Interviewer: The target is PTS sugar transporter subunit IIA from Pediococcus acidilactici: MISNDIIVLNHNEDFFTKEDLFRWLANYLVKKKAIAYKNTLIKDLLHREYMGSTLIYQNFALPHIKAKYILQNIFCIIRFKIPINWNTNKVKVVAFLLVSNSDTFIDEVMNVLSEQSNIDTITGPQTSSDQILSLFV

The starting minibinder is: SLEKELEKANKELAELLTGDKEVRKAALQILFYIQPRLFDAHLKKKNAKTEEEKEEAEKEFNEVAKELIEKVKELEKKRQ

Structure prediction before any mutation:
């Protein structure tokens, strides 16, 4: 059961760049004491995107980092009312998979994401945060 | 070239992520477990302070790139 490590956020605001989103996330996670170094997270996320796309569907990006400065495993799902720019695409969901050293957590997230119906639920405009959280029980 | 094969494999991986459950799960394993190792090797090369460190990181990058290419080809054959 990993539902306590899942964060669902709904954003109504536009982010101009991926870096703006990553800065916002890093500040959020430092306040929650989930990461040790916010600037390191921002740098690593930008480098990960530079090395290859994390898009898993046209409108769904899955940036992921495994590092010691991640203090607790987190799957942070951010849903955008207004799709944001992500390379040459517009994305409705950016889900950050942040782990310190847990293949079990990664495997459980992968199991959820392997089902197309779960992707449809996460991206559905009428889906509540509680419905999304229930996918990880 | 290795670079061209890697580019092709990454494009094929993106298509495999839209496959059925079994194919998608295998493609997600490549995305989560193999691609980060490629990124780590790239960073080691970029941050290397000695020629020995740079050569070791480049060797690691090439080995992981070949592993990624092979895994994607194997998964594509299973889908076909």
């Amino acid at each position: 059961m990993i539902s306590n490590d899942i964060i669902v956020l709904n954003h109504n605001e536009d982010f101009f760049t991926k870096e703006d989103l990553f800065r916002w996330l890093a500040n959020y996670l430092v306040k929650k004491k989930a990461i040790a170094y916010k600037n390191t997270l921002i740098k690593d996320l930008l480098h990960r995107e530079y090395m290859g796309s994390t898009l898993i569907y046209q409108n769904f990006a899955l940036p992921h980092i495994k590092a010691k400065y991640i203090l607790q495993n987190i799957f942070c799902i951010i849903r955008f009312k207004i799709p944001i720019n992500w390379n040459t695409n517009k994305v409705k969901v950016v889900a950050f998979l942040l782990v310190s050293n847990s293949d079990t957590f990664i495997d459980e997230v992968m199991n959820v994401l392997s089902e197309q119906s779960n992707i449809d639920t996460i991206t559905g405009p009428q889906t509540s945060s509680d419905q999304i959280l229930s996918l990880f029980v | 070239s290795l670079e061209k094969e890697l580019e092709k494999a990454n494009k094929e991986l993106a298509e495999l992520l839209t496959g059925d459950k079994e194919v998608r799960k295998a493609a997600l394993q490549i995305l989560f477990y193999i691609q980060p190792r490629l990124f780590d090797a790239h960073l080691k090369k970029k941050n290397a302070k000695t020629e020995e460190e740079k050569e070791e990181a480049e060797k690691e990058f090439n080995e992981v790139a070949k592993e990624l290419i092979e895994k994607v080809k194997e998964l594509e054959k299973k889908r076909q």

Designer: All structures and binding effects here come from computation, not measurement.

Interviewer: The first design changes binder Phe32 to Leu and Phe39 to Leu. Phe32 touches target Leu62, His64, Leu97, Ile106 and Met110, and Phe39 touches target His47, Arg48 and Met51. Is this predicted to be the better binder?

Designer: Yes, and it becomes the running best. The leucines keep all those partners except Leu62, and binder Pro36 and Lys46 gain packing. Smaller hydrophobic side chains may let the helix settle closer, though neither mutation can be credited alone.

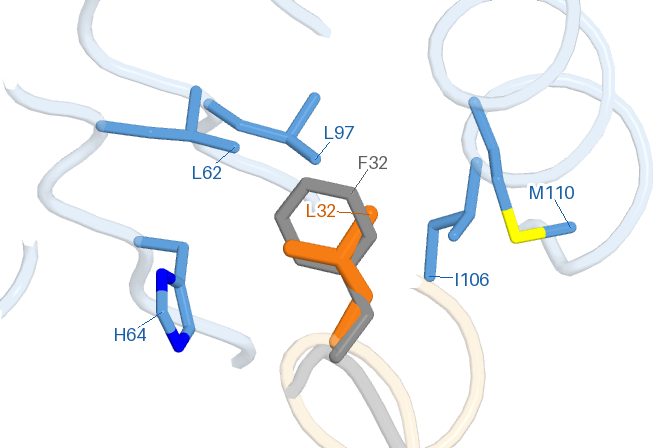
Phe32 to Leu, with the old side chain gray, the new orange, and target Leu62, His64, Leu97, Ile106 and Met110 blue. Only one of the repeated predictions is pictured each time, with dashes for its possible hydrogen bonds; some don't hold up in repeat predictions, and the text doesn't count them.

Interviewer: Binder Lys21 forms a salt bridge with target Glu115, while Leu39 lies against target His47, Arg48 and Met51. Would Lys21 to Glu with Leu39 to Glu hold on more firmly?

Designer: No, far less firmly, by prediction. Glu21 puts a negative charge beside Glu115, and Glu39 hydrogen-bonds to His47 but loses the other two partners. Repulsion and lost packing probably both matter.

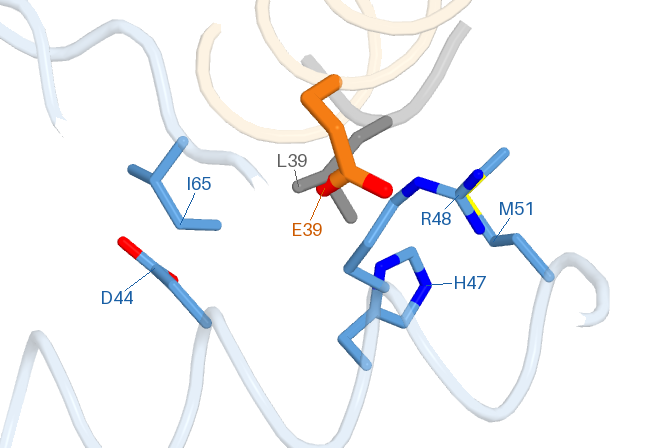
Leu39 to Glu, near target His47, Arg48 and Met51.

Interviewer: Binder Leu32 sits among target His64, Leu97, Ile106 and Met110, and Lys46 hydrogen-bonds to target His47. Would Leu32 to Arg with Lys46 to Glu hurt the grip?

Designer: Yes, predicted binding weakens greatly, and no reliable bound arrangement emerges. Burying arginine's charge in a mostly hydrophobic pocket is a likely cost, though Glu46 may contribute.

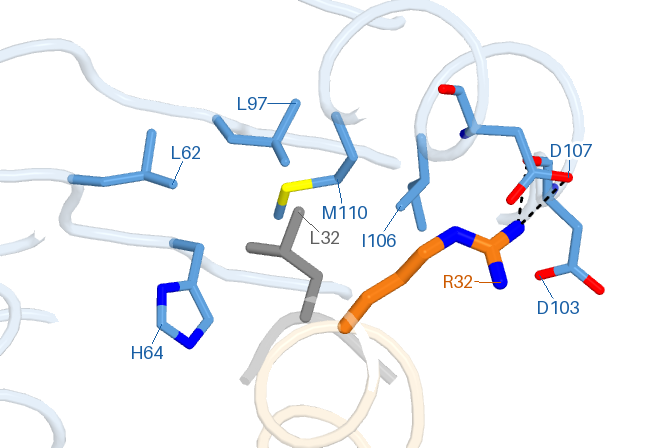
Leu32 to Arg, with target Leu97, Ile106 and Met110.

Interviewer: Next come binder Lys25 to Asn and Pro36 to Glu. Lys25 touches target Met110 and Ser114 and hydrogen-bonds to Asn111; Pro36 meets target His64. Does binding strengthen or weaken?

Designer: It is predicted to weaken sharply. The binder's placement is too uncertain to read contacts. Asparagine may be too short to replace lysine's packing, and glutamate may fit poorly beside His64.

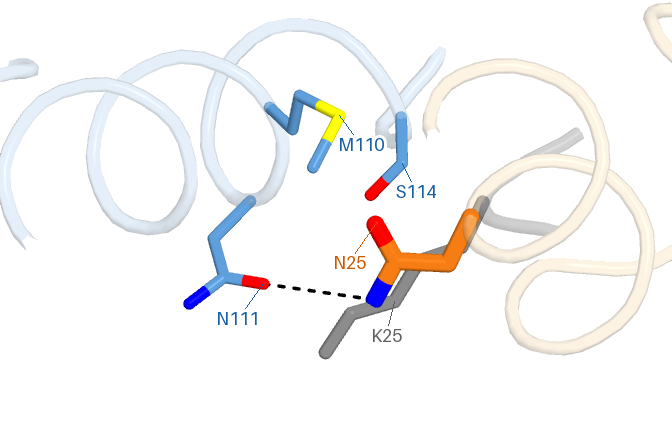
Lys25 to Asn, beside target Met110, Asn111 and Ser114.

Interviewer: Binder Arg24 hydrogen-bonds to the backbone of target Leu113, and Leu39 covers target His47, Arg48 and Met51. Is Arg24 to Asn with Leu39 to Trp an improvement?

Designer: No, it's a predicted step backward. Asn24 hydrogen-bonds to target Tyr57 and the Ser114 backbone, but Trp39 loses Arg48, and binder Pro36 and Leu43 lose their packing. The bulky ring may prop the helix away.

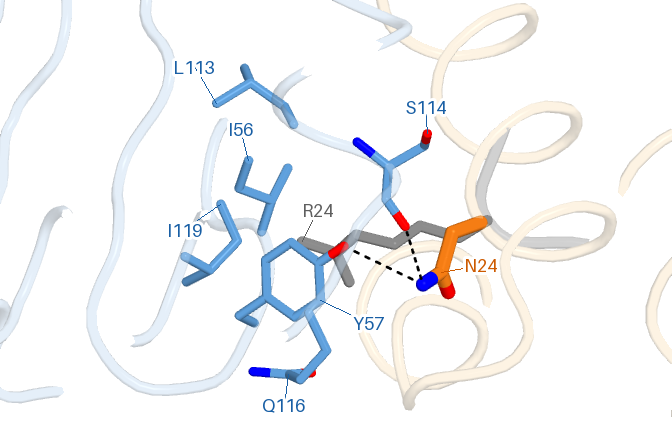
Arg24 to Asn, near target Tyr57, Leu113 and Ser114.

Interviewer: What about binder Lys25 to Tyr alone, replacing the lysine that spans target Met110, Asn111 and Ser114? Is that a better binder?

Designer: Yes, predicted better, and it is the new running best. Tyrosine gives up the Asn111 hydrogen bond but rests against all three residues. A broad ring seems to suit this stretch of target helix. Elsewhere, binder Asn10 gains a hydrogen bond to the backbone of target Met51.

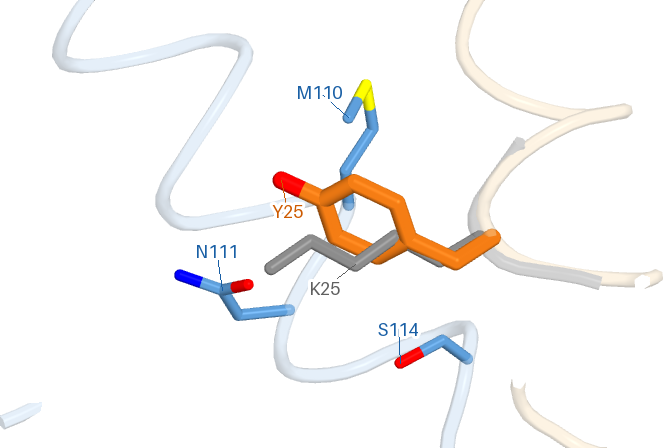
Lys25 to Tyr, beside target Met110, Asn111 and Ser114.

Interviewer: Binder Leu39 and Leu43 both touch target His47, with Leu39 also reaching Arg48 and Met51. Would Leu39 to Met with Leu43 to Met hold more firmly?

Designer: No, the modelled hold is looser. Met43 keeps His47, but Met39 trades His47 and Met51 for target Asp44 and Ile65. Flexible methionine may fit this surface less snugly than branched leucine.

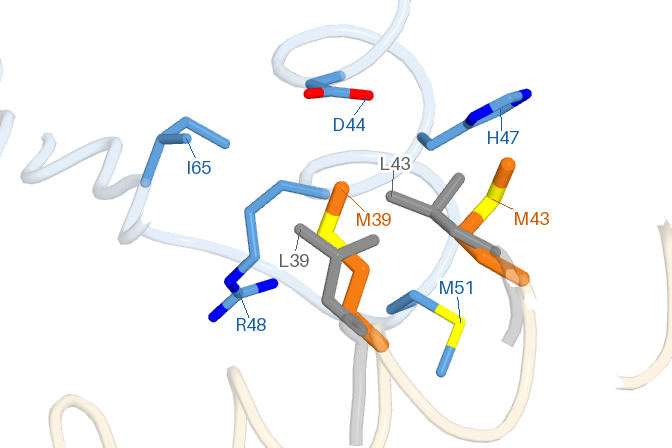
Leu39 to Met and Leu43 to Met, with target Asp44, His47, Arg48, Met51 and Ile65.

Interviewer: In the running best, Arg24 touches target Ser114 and hydrogen-bonds to Gln116, and Lys46 leans on target His47. Would Arg24 to Glu with Lys46 to Arg hurt the grip?

Designer: Yes, it is expected to weaken it. Neither new residue keeps a steady contact, and binder Lys21 loses its salt bridge to target Glu115. An added negative charge may be unwelcome near that glutamate.

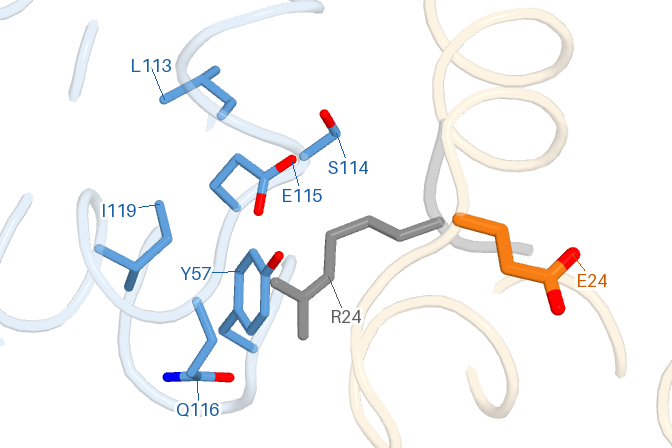
Arg24 to Glu, near target Ser114, Glu115 and Gln116.

Interviewer: Now binder Arg24 to Glu comes with Asn10 to Leu, replacing the hydrogen-bond partners of target Gln116 and the Met51 backbone, respectively. Stronger or weaker?

Designer: Much weaker, in the prediction. The binder shifts on the target, neither new residue finds a lasting partner, and the Glu115 salt bridge goes again. Removing polar anchors at two separate places may let it slide.

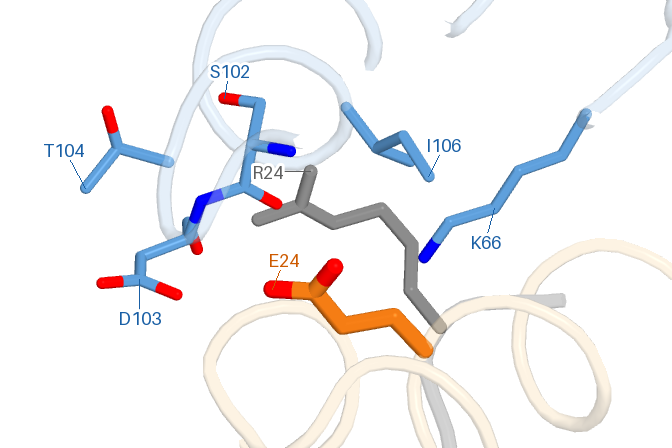
Arg24 to Glu, with the old binder laid onto the new pose, near target Lys66, Asp103 and Ile106.

Interviewer: Binder Gln29 touches target Met110, and Leu32 fills the pocket beside that methionine. Does Gln29 to His with Leu32 to Gln improve on the running best?

Designer: No, it's a large predicted step backward, with no trustworthy placement. Even an uncharged polar group may be costly in that pocket, although the histidine's share can't be separated.

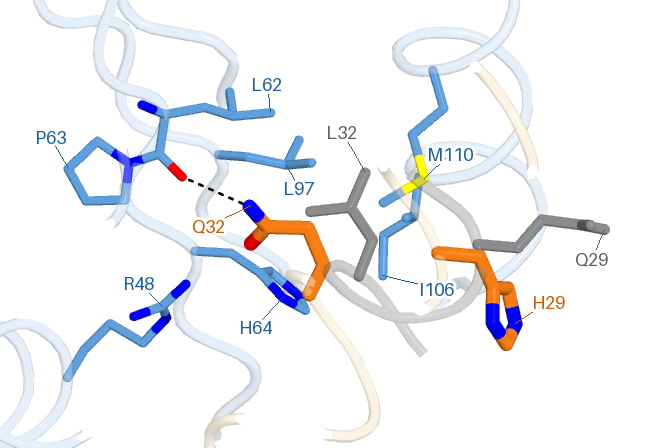
Leu32 to Gln and Gln29 to His, with target Leu62, His64, Leu97 and Met110.

Interviewer: Binder Leu17 rests on target Ile56, and Leu38 on target Met51. Does Leu17 to Met with Leu38 to Ile make a better binder?

Designer: No, predicted worse. Met17 keeps Ile56 and adds target Tyr57, but Ile38 only grazes Met51. Isoleucine branches closer to the backbone than leucine, which may cost both reach and helix stability.

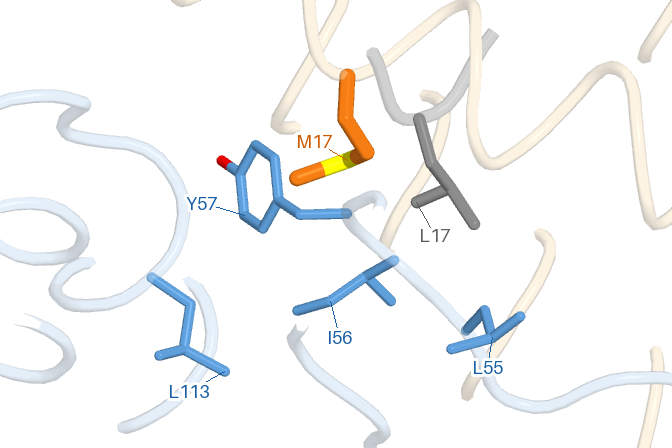
Leu17 to Met, near target Ile56 and Tyr57.

Interviewer: Take binder Leu17 to Glu, at that Ile56 contact, plus Leu31 to Ala. Leu31 lies against target His64 and hydrogen-bonds to it through its own backbone. Would the hold be firmer?

Designer: No, the computed hold is far looser, and the binding position becomes uncertain. One hydrophobic side chain turns charged and another shrinks to a methyl, so lost packing is plausible.

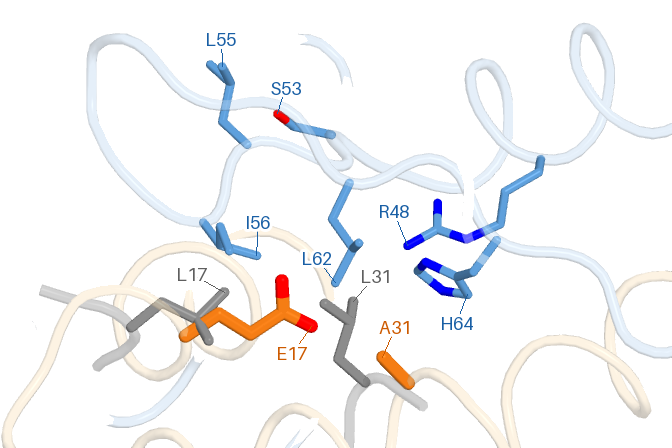
Leu17 to Glu and Leu31 to Ala, with target Ile56, Leu62 and His64.

Interviewer: Would binder Asn10 to Ala alone hurt, given the asparagine's hydrogen bond to the backbone of target Met51?

Designer: Yes, predicted binding weakens. Alanine's methyl can't make that bond and finds no steady contact. Since the other contacts stay, the bond appears useful in this design.

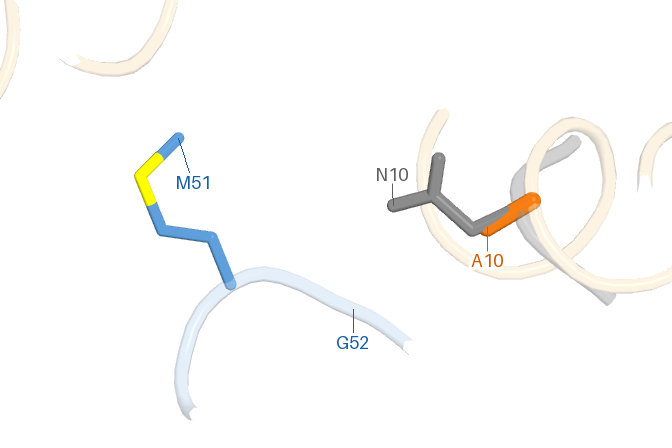
Asn10 to Ala, near target Met51 and Gly52.

Interviewer: Binder Arg24 meets target Ser114 and Gln116, and Leu39 meets target His47, Arg48 and Met51. Does Arg24 to Ala with Leu39 to Thr strengthen or weaken binding?

Designer: It is predicted to weaken it. Ala24 loses Gln116 and Thr39 loses Arg48, although binder Lys21 gains hydrogen bonds to target Asn111. Both replacements may simply be too short.

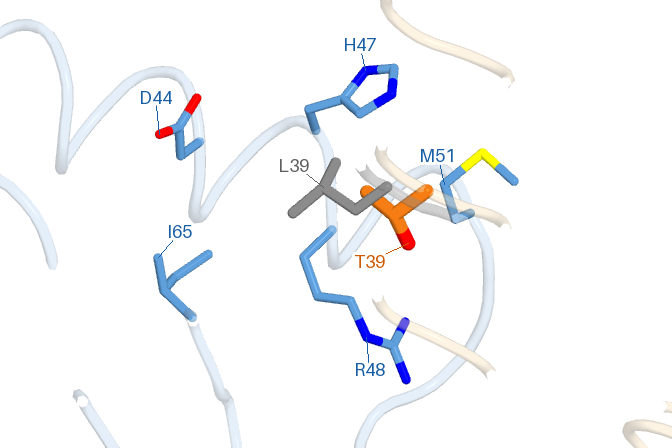
Leu39 to Thr, beside target His47, Arg48 and Met51.

Interviewer: Binder Gln35 lies against target Arg48, and Leu38 against target Met51. Is Gln35 to Glu with Leu38 to Pro an improvement?

Designer: No, it's a major setback in the prediction. Glu35 forms a salt bridge with Arg48, but Pro38 loses Met51. Proline lacks the backbone hydrogen that helices use for bonding, and the disruption probably outweighs any gain from the charge pair.

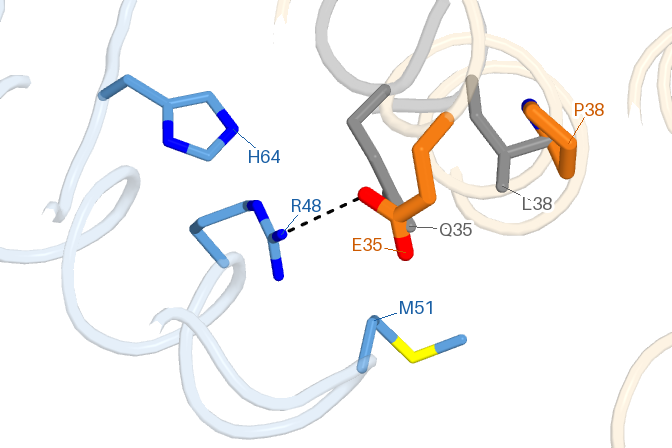
Gln35 to Glu and Leu38 to Pro, with target Arg48, Met51 and His64.

Interviewer: Is binder Arg24 to Thr by itself better, replacing the arginine that reaches target Ser114 and Gln116?

Designer: No, predicted worse. Threonine still touches Ser114 but loses the Gln116 hydrogen bond. This single mutation suggests that arginine's reach or charge matters, consistent with the designs carrying Asn, Glu or Ala here.

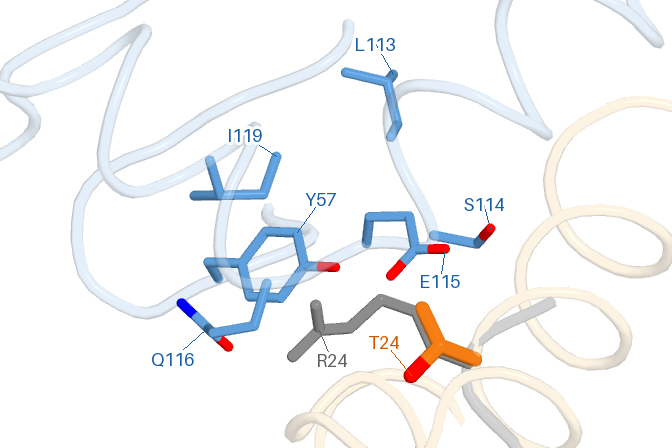
Arg24 to Thr, near target Ser114, Glu115 and Gln116.

Interviewer: Binder Tyr33 touches target Asp103, Ile106 and Met110, hydrogen-bonding to Asp107 and the Asp103 backbone. Binder Lys46 touches target His47. Would Tyr33 to Lys with Lys46 to Phe hold more firmly?

Designer: Yes, more firmly as modelled, making this the running best. Lys33 keeps Ile106 and forms a salt bridge with Asp107. Phe46 lies against His47, which gains a hydrogen bond from binder His42. Charge pairing, ring packing or both could explain the gain.

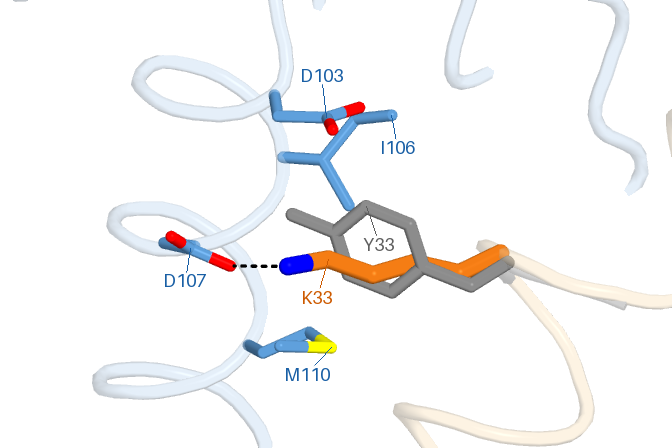
Tyr33 to Lys, with target Asp103, Ile106, Asp107 and Met110.

Interviewer: Binder Asn10 now only brushes target Met51, and binder Val23 has no steady target partner. Would Asn10 to Gln with Val23 to Thr hurt the grip?

Designer: No, predicted binding holds steady, and the running best stays. Gln10 also just brushes Met51 and Thr23 finds no partner, so the interface hardly changes.

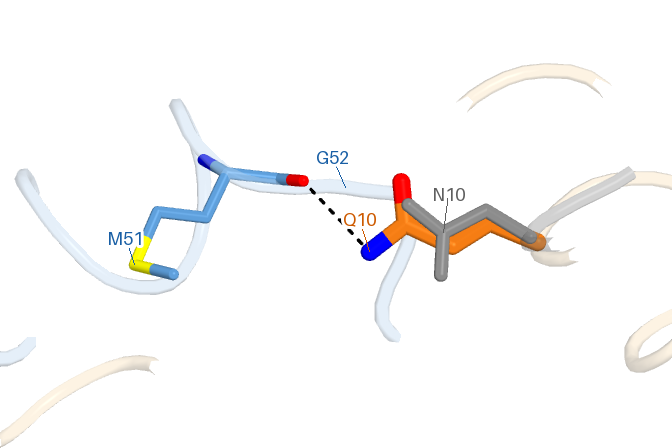
Asn10 to Gln, near target Met51 and Gly52.

Interviewer: Which design is best overall?

Designer: The one carrying Lys25 to Tyr, Phe32 to Leu, Tyr33 to Lys, Phe39 to Leu and Lys46 to Phe. It is predicted to bind far better than the start, with a confidently modelled interface: SLEKELEKANKELAELLTGDKEVRYAALQILLKIQPRLLDAHLKKFNAKTEEEKEEAEKEFNEVAKELIEKVKELEKKRQ

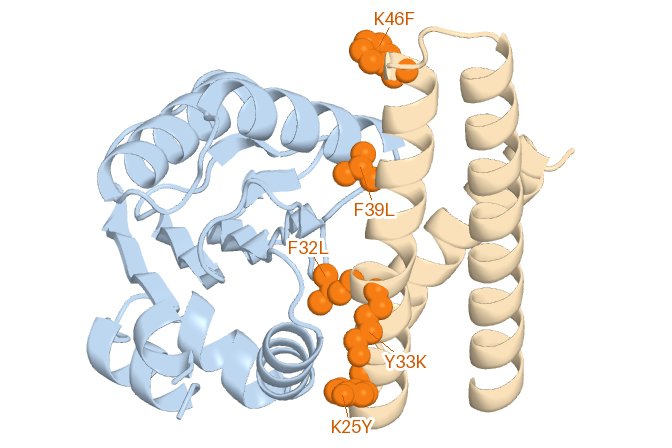
The final complex, with the target pale blue, the binder pale orange and the side chains that differ from the start as orange spheres.

Interviewer: What does this target want from a binder?

Designer: The predictions favor a leucine-rich face on the binder's second helix. Leu32 fills the pocket around target Leu97, Ile106 and Met110, while Leu39 covers target His47, Arg48 and Met51. Binder Leu28, Leu31, Leu38 and Leu43 extend that face, joined by Leu17 from the first helix.

Around it, they favor long, positive side chains: Lys21 for target Glu115, Arg24 for target Gln116, and Lys33 for target Asp107. They also favor rings, with Tyr25 over target Asn111 and Phe46 against target His47, though Lys33 and Phe46 are supported only as a pair.

Mostly on the evidence of paired mutations, they disfavor polar residues at binder position 32, acids at 21 or 24, shorter side chains at 24, departures from leucine at 39, and proline at 38.